# A nanobody against UPF0102 protein HRM2_30940

The surface this nanobody covers on HRM2_30940, a UPF0102 protein from Desulfobacteraceae, is made up largely of a helix face, a neighbouring strand and the turn leading into it. All structures and binding outcomes here come from computation, not measurement.

Target: MENQKQRLGRLAEDAAQAFLENQGFTIVERNYRTRVAEIDIVAKEAETLVFVEVKARGAFSRGGPREAVSLAKQQKIILGARFFLMERGLVDVRVRFDVVAVYEENNAFRIELIRNAFQTD

Starting nanobody: QVQLQESGGGLVQPGGSLRLSCAASGFTPSISAMGWFRQAPGKEREFVAASSLRDGSTNYADSVKGRFTISTDNAKNTVYLQMNSLNSGDTAVYYCAAGIVTRPGGIPLWIFQYWGQGTQVTVSS

Co-folded model of the target and the binder:
């Protein structure tokens, strides 16, 4: 059975995908997993491969999705992106790391795209 | 460039009514929803009401059901919020919002990304 946190995460990810498509992104993959990292959404904007972290907050959650992604989480996402590139044999591809901040109440979502939320070195 | 401008805020006595308006311009064809959020001092912005520009379906926060009515005038690209039976809990800055509505699996998801500057509503006391 899906608890409220799992439901919020799923709905937030669905909302983030719909938002990105509306902004002209093409969705490549959702929920890419390795042994050590998970990428919520892999997308393309023009020629740039974009690795997207979805940060969600429901009406009863503490903290906000505007809080910076922790350095530990950034490193995991960067590592996951490197595995993704390696597995698909992608070289010389422009990459970017974005955050989609999602606030939910009553199945209504406030969404903000934070482009270039963090970078590799 | 999407632009939203709210109007109609002001001071009102408890039990009174106000009608908010939001004029929109610069919509892309993919924009399919308009709505209202509000933010009281020291609180987070909260959802109030939404309407689909495609089929007129609506969504209301429980705290305003039966008291507030959202409507649209598509010829004017304008959304309205009729607020009746106002109480002190309705005091807030009201923000017009625009975005999309989609129904994966039949359940509507209302997604808002464009915002007006806000209009103050104060219920007196």
């Amino acid at each position: 059975m899906e608890n409220q946190k799992q439901r919020l995460g799923r709905l937030a990810e669905d909302a983030a995908q719909a938002f990105l498509e509306n902004q002209g992104f093409t969705i490549v993959e959702r929920n890419y997993r390795t042994r050590v990292a998970e990428i919520d959404i892999v997308a393309k904007e023009a020629e740039t491969l974009v690795f997207v972290e979805v940060k969600a907050r429901g009406a009863f959650s503490r903290g906000g999705p505007r809080e910076a992604v922790s350095l530990a989480k950034q490193q995991k996402i960067i590592l996951g992106a490197r595995f993704f590139l390696m597995e698909r044999g992608l070289v010389d591809v422009r990459v970017r790391f974005d955050v989609v901040a999602v606030y939910e109440e009553n199945n209504a979502f406030r969404i903000e795209l934070i482009r270039n939320a963090f970078q590799t070195d | 460039q999407v632009q939203l401008q709210e109007s109609g805020g002001g001071l009102v006595q408890p039990g009174g009514s106000l009608r908010l308006s939001c004029a929109a311009s610069g919509f892309t064809p993919s924009i399919s929803a308009m709505g209202w959020f509000r933010q009281a001092p020291g609180k987070e912005r909260e959802f109030v009401a939404a309407s689909s520009l495609r089929d007129g379906s609506t969504n209301y926060a429980d705290s305003v059901k039966g008291r507030f009515t959202i409507s649209t005038d598509n010829a004017k690209n304008t959304v309205y919020l009729q607020m009746n039976s106002l109480n002190s809990g309705d005091t807030a800055v009201y923000y017009c919002a625009a975005g999309i509505v989609t129904r994966p699996g039949g359940i509507p998801l209302w997604i808002f990304q464009y915002w007006g500057q806000g209009t103050q509503v104060t219920v007196s006391s």

Residues are numbered sequentially along each chain, not by an antibody scheme. The binder's CDR3 runs along target residues Asn107 to Ile111 and reaches the helix between Leu11 and Asn22. Each mutant is compared with the template, the best design so far.

## 1. Q113Y

Is Q113Y predicted to bind better or worse than the template?

Better, so it becomes the template. The binder's Gln113, in CDR3, rests against target Phe19. Tyrosine keeps that contact and adds a hydrogen bond to target Asn22. An aromatic ring with a polar tip plausibly suits these two neighbours.

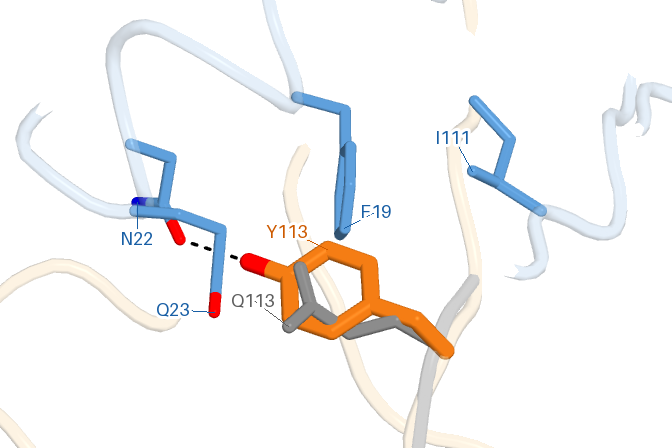
Q113Y beside target Phe19, Asn22 and Gln23, with the old side chain gray, the new one orange and target residues blue. In every panel, a dashed line is a polar contact in that particular model; the discussion ignores those that don't recur across predictions.

## 2. S30G and I111L

Does predicted binding rise after S30G and I111L?

Yes, it rises, and both are carried forward. In CDR1, Ser30 hydrogen-bonds to target Asn22, and glycine does so through its backbone. In CDR3, Leu111 meets the same target residues as the isoleucine it replaces: Ala15, Phe109 and Ile111. Leucine may fit this hydrophobic patch more comfortably, but neither substitution can be credited alone.

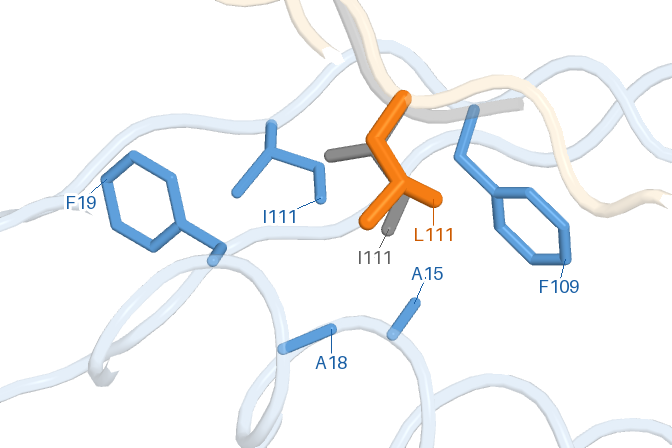
I111L among target Ala15, Ala18, Phe19, Phe109 and Ile111.

## 3. T102S and L109I

Does the mutant with T102S and L109I show enhanced predicted affinity?

No, it is greatly diminished. The binder's Thr102 touches target Ala18, whereas serine, a methyl group smaller, finds no steady partner. Isoleucine at binder position 109 keeps leucine's contacts with target Leu11 and Phe109 but loses Asn107. Either loss in CDR3 could matter.

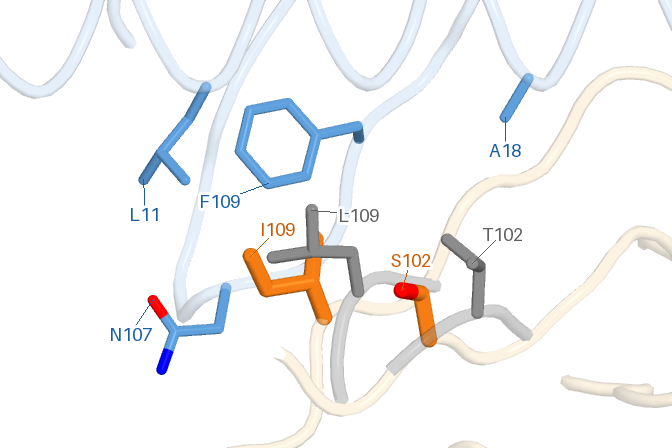
L109I and T102S with target Leu11, Ala18, Asn107 and Phe109.

## 4. L111V

What is the call on L111V: keep, cut or indifferent?

Cut; predicted binding worsens. Valine still reaches target Ala15 and Ile111 but no longer Phe109, and the binder's Ile100 loses touch with target Asn22. The shorter side chain probably underfills the space between helix and strand.

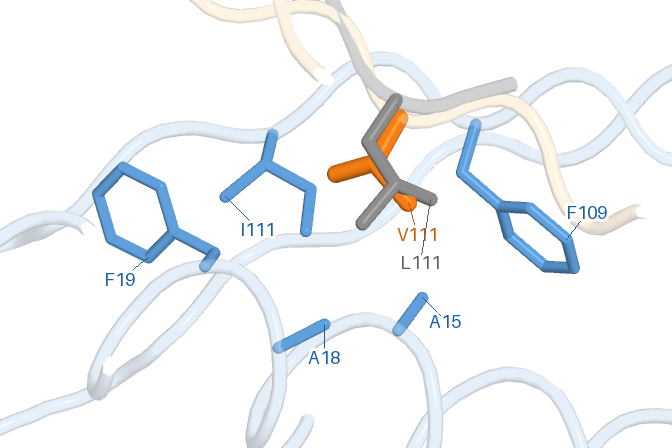
L111V among target Ala15, Ala18, Phe19, Phe109 and Ile111.

## 5. I107L and Y113K

With I107L and Y113K, is binding expected to be better or worse?

Far worse. In the template, the binder's Ile107 only grazes target Asn107, while Tyr113 engages target Phe19 and Asn22. The mutant cannot be placed reliably, so its contacts are unknown. Trading the ring for a flexible, charged chain is the likelier cause, though the two substitutions are not separated.

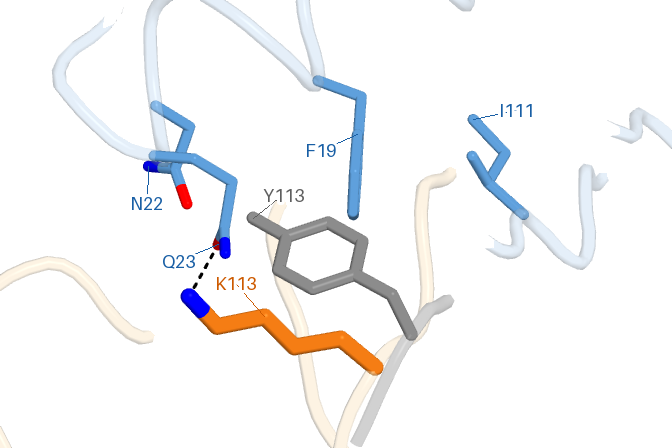
Y113K near target Phe19, Asn22 and Gln23.

## 6. L111F and Y114H

Do L111F and Y114H raise predicted binding?

No, it falls steeply. Phenylalanine retains leucine's three target partners, and His114 brushes target Asn22 and Gln23 where tyrosine brushes only Gln23. The binder's Tyr113 gains packing against target Asn22, but its Ile100 loses both Ala18 and Asn22. The bulkier ring at 111 may displace the loop, although histidine could share the blame.

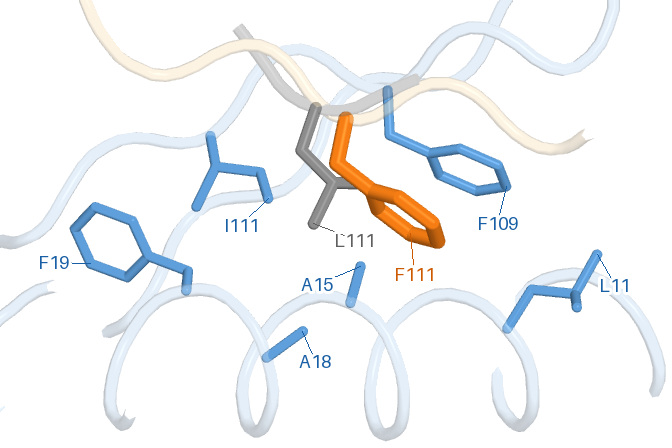
L111F among target Leu11, Ala15, Ala18, Phe19, Phe109 and Ile111.

## 7. I100V and W110S

Is modelled affinity enhanced by I100V and W110S?

No, it is sharply reduced. The binder's Ile100 lies against target Ala18 and Asn22, but valine just skims Asn22. Ser110 preserves tryptophan's backbone hydrogen bonds to target Asn107 and Phe109 while losing its contact with Ala108, which the binder's Phe112 picks up. Both side chains shrink, suggesting that backbone pairing cannot make up for lost packing.

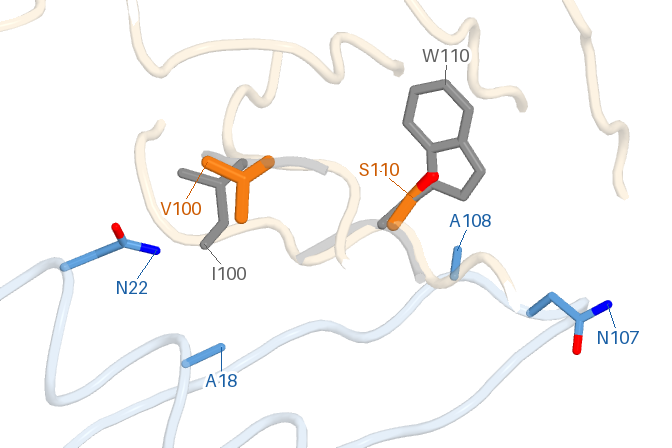
W110S and I100V with target Ala18, Asn22, Asn107 and Ala108.

## 8. Y113N

Keep, cut or indifferent on Y113N?

Cut; computed binding drops. Asparagine still touches target Phe19 but lacks tyrosine's hydrogen bond to Asn22. It is probably too short to serve both, and it offers less nonpolar surface.

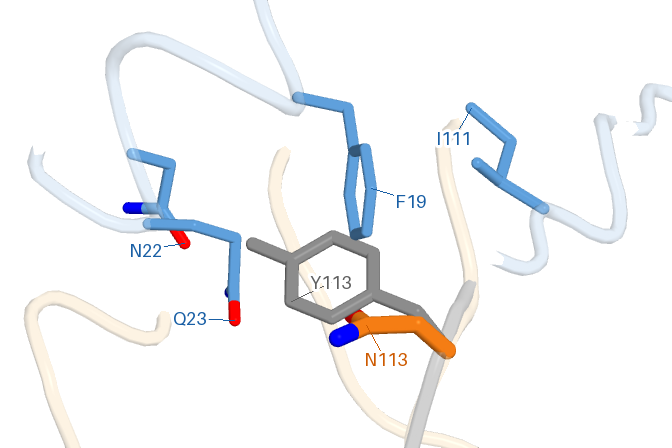
Y113N near target Phe19, Asn22 and Gln23.

## 9. Y113Q

Does Y113Q bind better or worse than the template in the prediction?

Much worse. The restored glutamine contacts target Phe19 and hydrogen-bonds to Gln23 instead of Asn22. Both amides fall short of tyrosine, which suggests that the ring, the bond to Asn22 or both matter. The contacts do not explain why glutamine fares worse than asparagine.

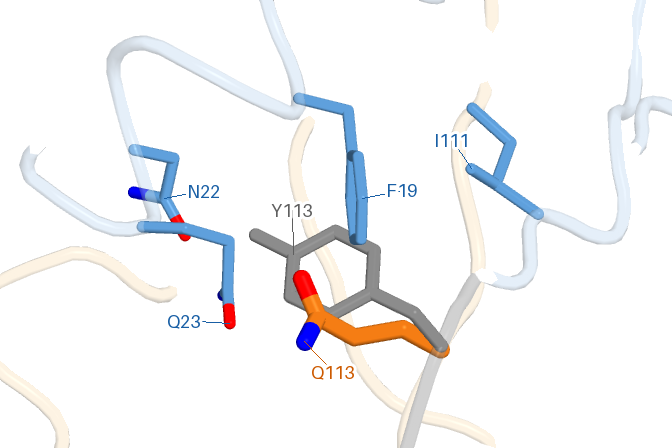
Y113Q near target Phe19, Asn22 and Gln23.

## 10. L109E and Y113D

Does computed binding rise with L109E and Y113D?

No, it falls a long way, and no dependable bound arrangement emerges. The binder's Leu109 ordinarily sits against target Leu11, Asn107 and Phe109, and its Tyr113 against Phe19 and Asn22. Carboxylates are costly to bury beside hydrophobic residues, so either substitution could be responsible.

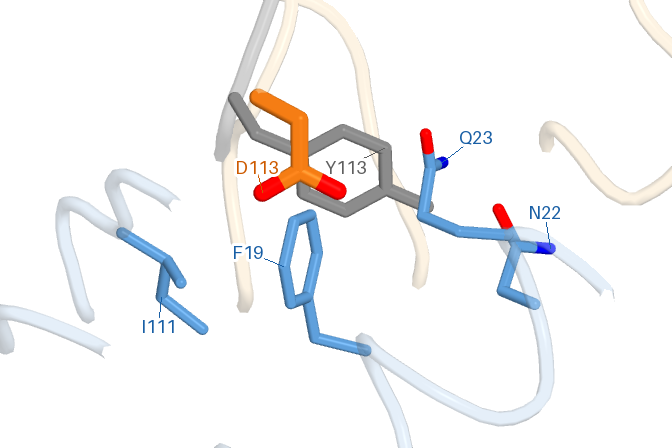
Y113D, laid onto the template's pose, near target Phe19, Asn22 and Gln23.

## 11. F112L

Does F112L have enhanced predicted affinity over the template?

No, it is diminished. Leucine makes the same backbone hydrogen bonds to target Phe109 and Ile111 as the binder's Phe112, so the contacts do not account for the drop. The ring may help hold CDR3 in shape.

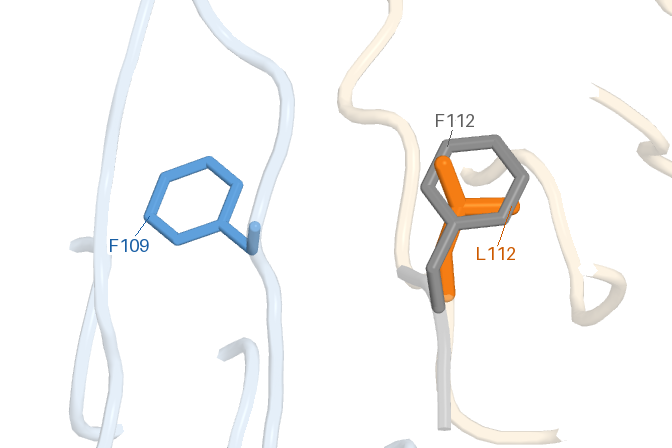
F112L beside target Phe109.

## 12. I107H and F112E

Are I107H and F112E a keep, a cut or a matter of indifference?

A cut; predicted binding worsens greatly. The template's light contact from Ile107 to target Asn107 and its backbone pairing at Phe112 cannot be traced, because the mutant's position is uncertain. Glutamate may unsettle the paired stretch, but histidine's share is unknown.

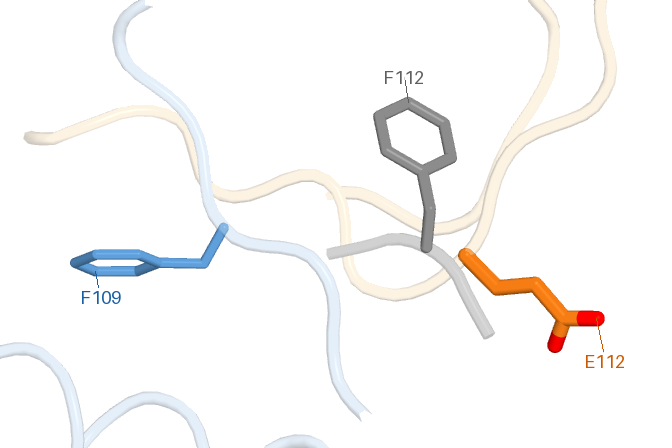
F112E beside target Phe109.

## 13. F112V

Is F112V modelled as a better or a worse binder?

A far worse one. Phenylalanine's backbone bonds to target Phe109 and Ile111 give way to no trustworthy placement at all. Valine generally suits strands, so its small size is the more plausible problem, in keeping with the milder loss for leucine.

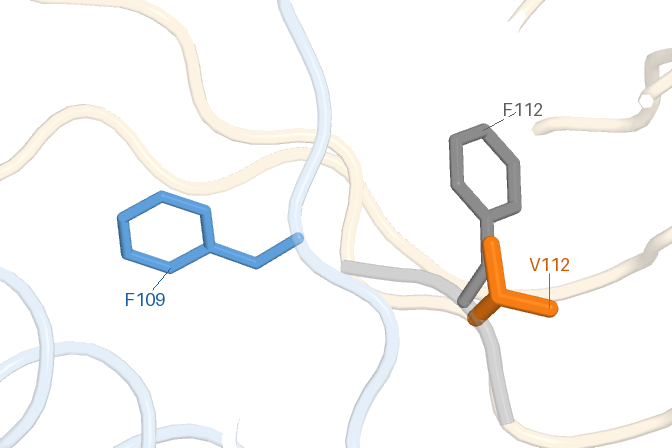
F112V beside target Phe109.

## 14. F112R

Does predicted binding go up after F112R?

No, it drops heavily, and again the pairing with target Phe109 and Ile111 cannot be modelled with confidence. Arginine is large but charged and flexible. Taken together, the substitutions at binder position 112 suggest a need for hydrophobic bulk, preferably aromatic.

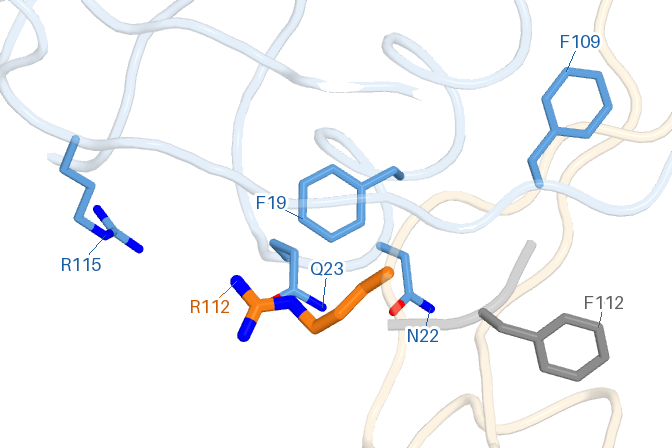
F112R, laid onto the template's pose, with target Phe19, Asn22, Gln23, Phe109 and Arg115.

## 15. T102I

Does T102I show enhanced affinity in the prediction?

Yes, enhanced, and it is carried forward. The binder's Thr102 touches only target Ala18, while isoleucine also reaches Asp14. A larger nonpolar side chain probably covers more of the helix, consistent with serine's loss of contact here.

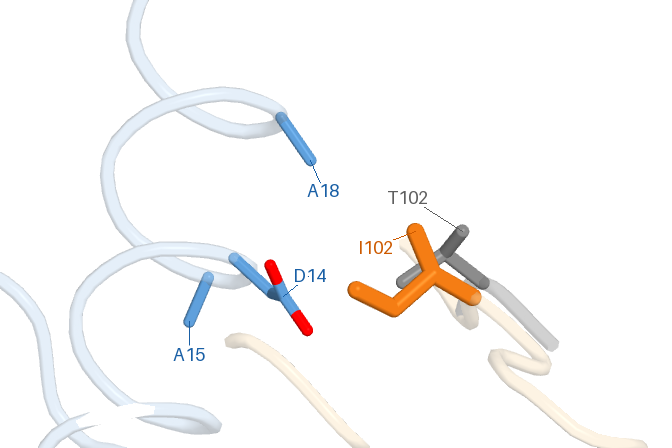
T102I against target Asp14, Ala15 and Ala18.

## The overall best design

The best design combines S30G, T102I, I111L and Q113Y. It is predicted to bind far better than the starting nanobody, with a confidently modelled interface.

Final nanobody: QVQLQESGGGLVQPGGSLRLSCAASGFTPGISAMGWFRQAPGKEREFVAASSLRDGSTNYADSVKGRFTISTDNAKNTVYLQMNSLNSGDTAVYYCAAGIVIRPGGIPLWLFYYWGQGTQVTVSS

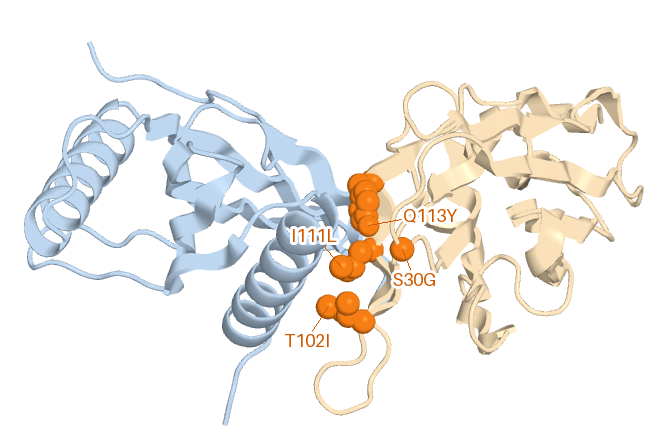
The final complex, with the target pale blue, the binder pale orange and side chains that differ from the start as orange spheres.

## What does this target want from a binder?

The predictions favor a CDR3 that pairs backbone to backbone with target Asn107, Phe109 and Ile111, using Trp110 and Phe112. Against the helix and adjoining strand, they favor aliphatic side chains: the binder's Ile100, Ile102, Leu109 and Leu111. Tyrosine is preferred at binder position 113, where it meets both target Phe19 and Asn22. The framework, untested here, adds contacts from Phe37, Arg45 and Trp115 to target Arg110, and from Phe47 to the turn.

The predictions argue against shortening Leu111 or replacing the rings at binder positions 112 and 113. Charge at 109 or 113, extra bulk at 111 and smaller residues at 100, 102 or 110 also look unfavorable, though that evidence comes only from paired substitutions.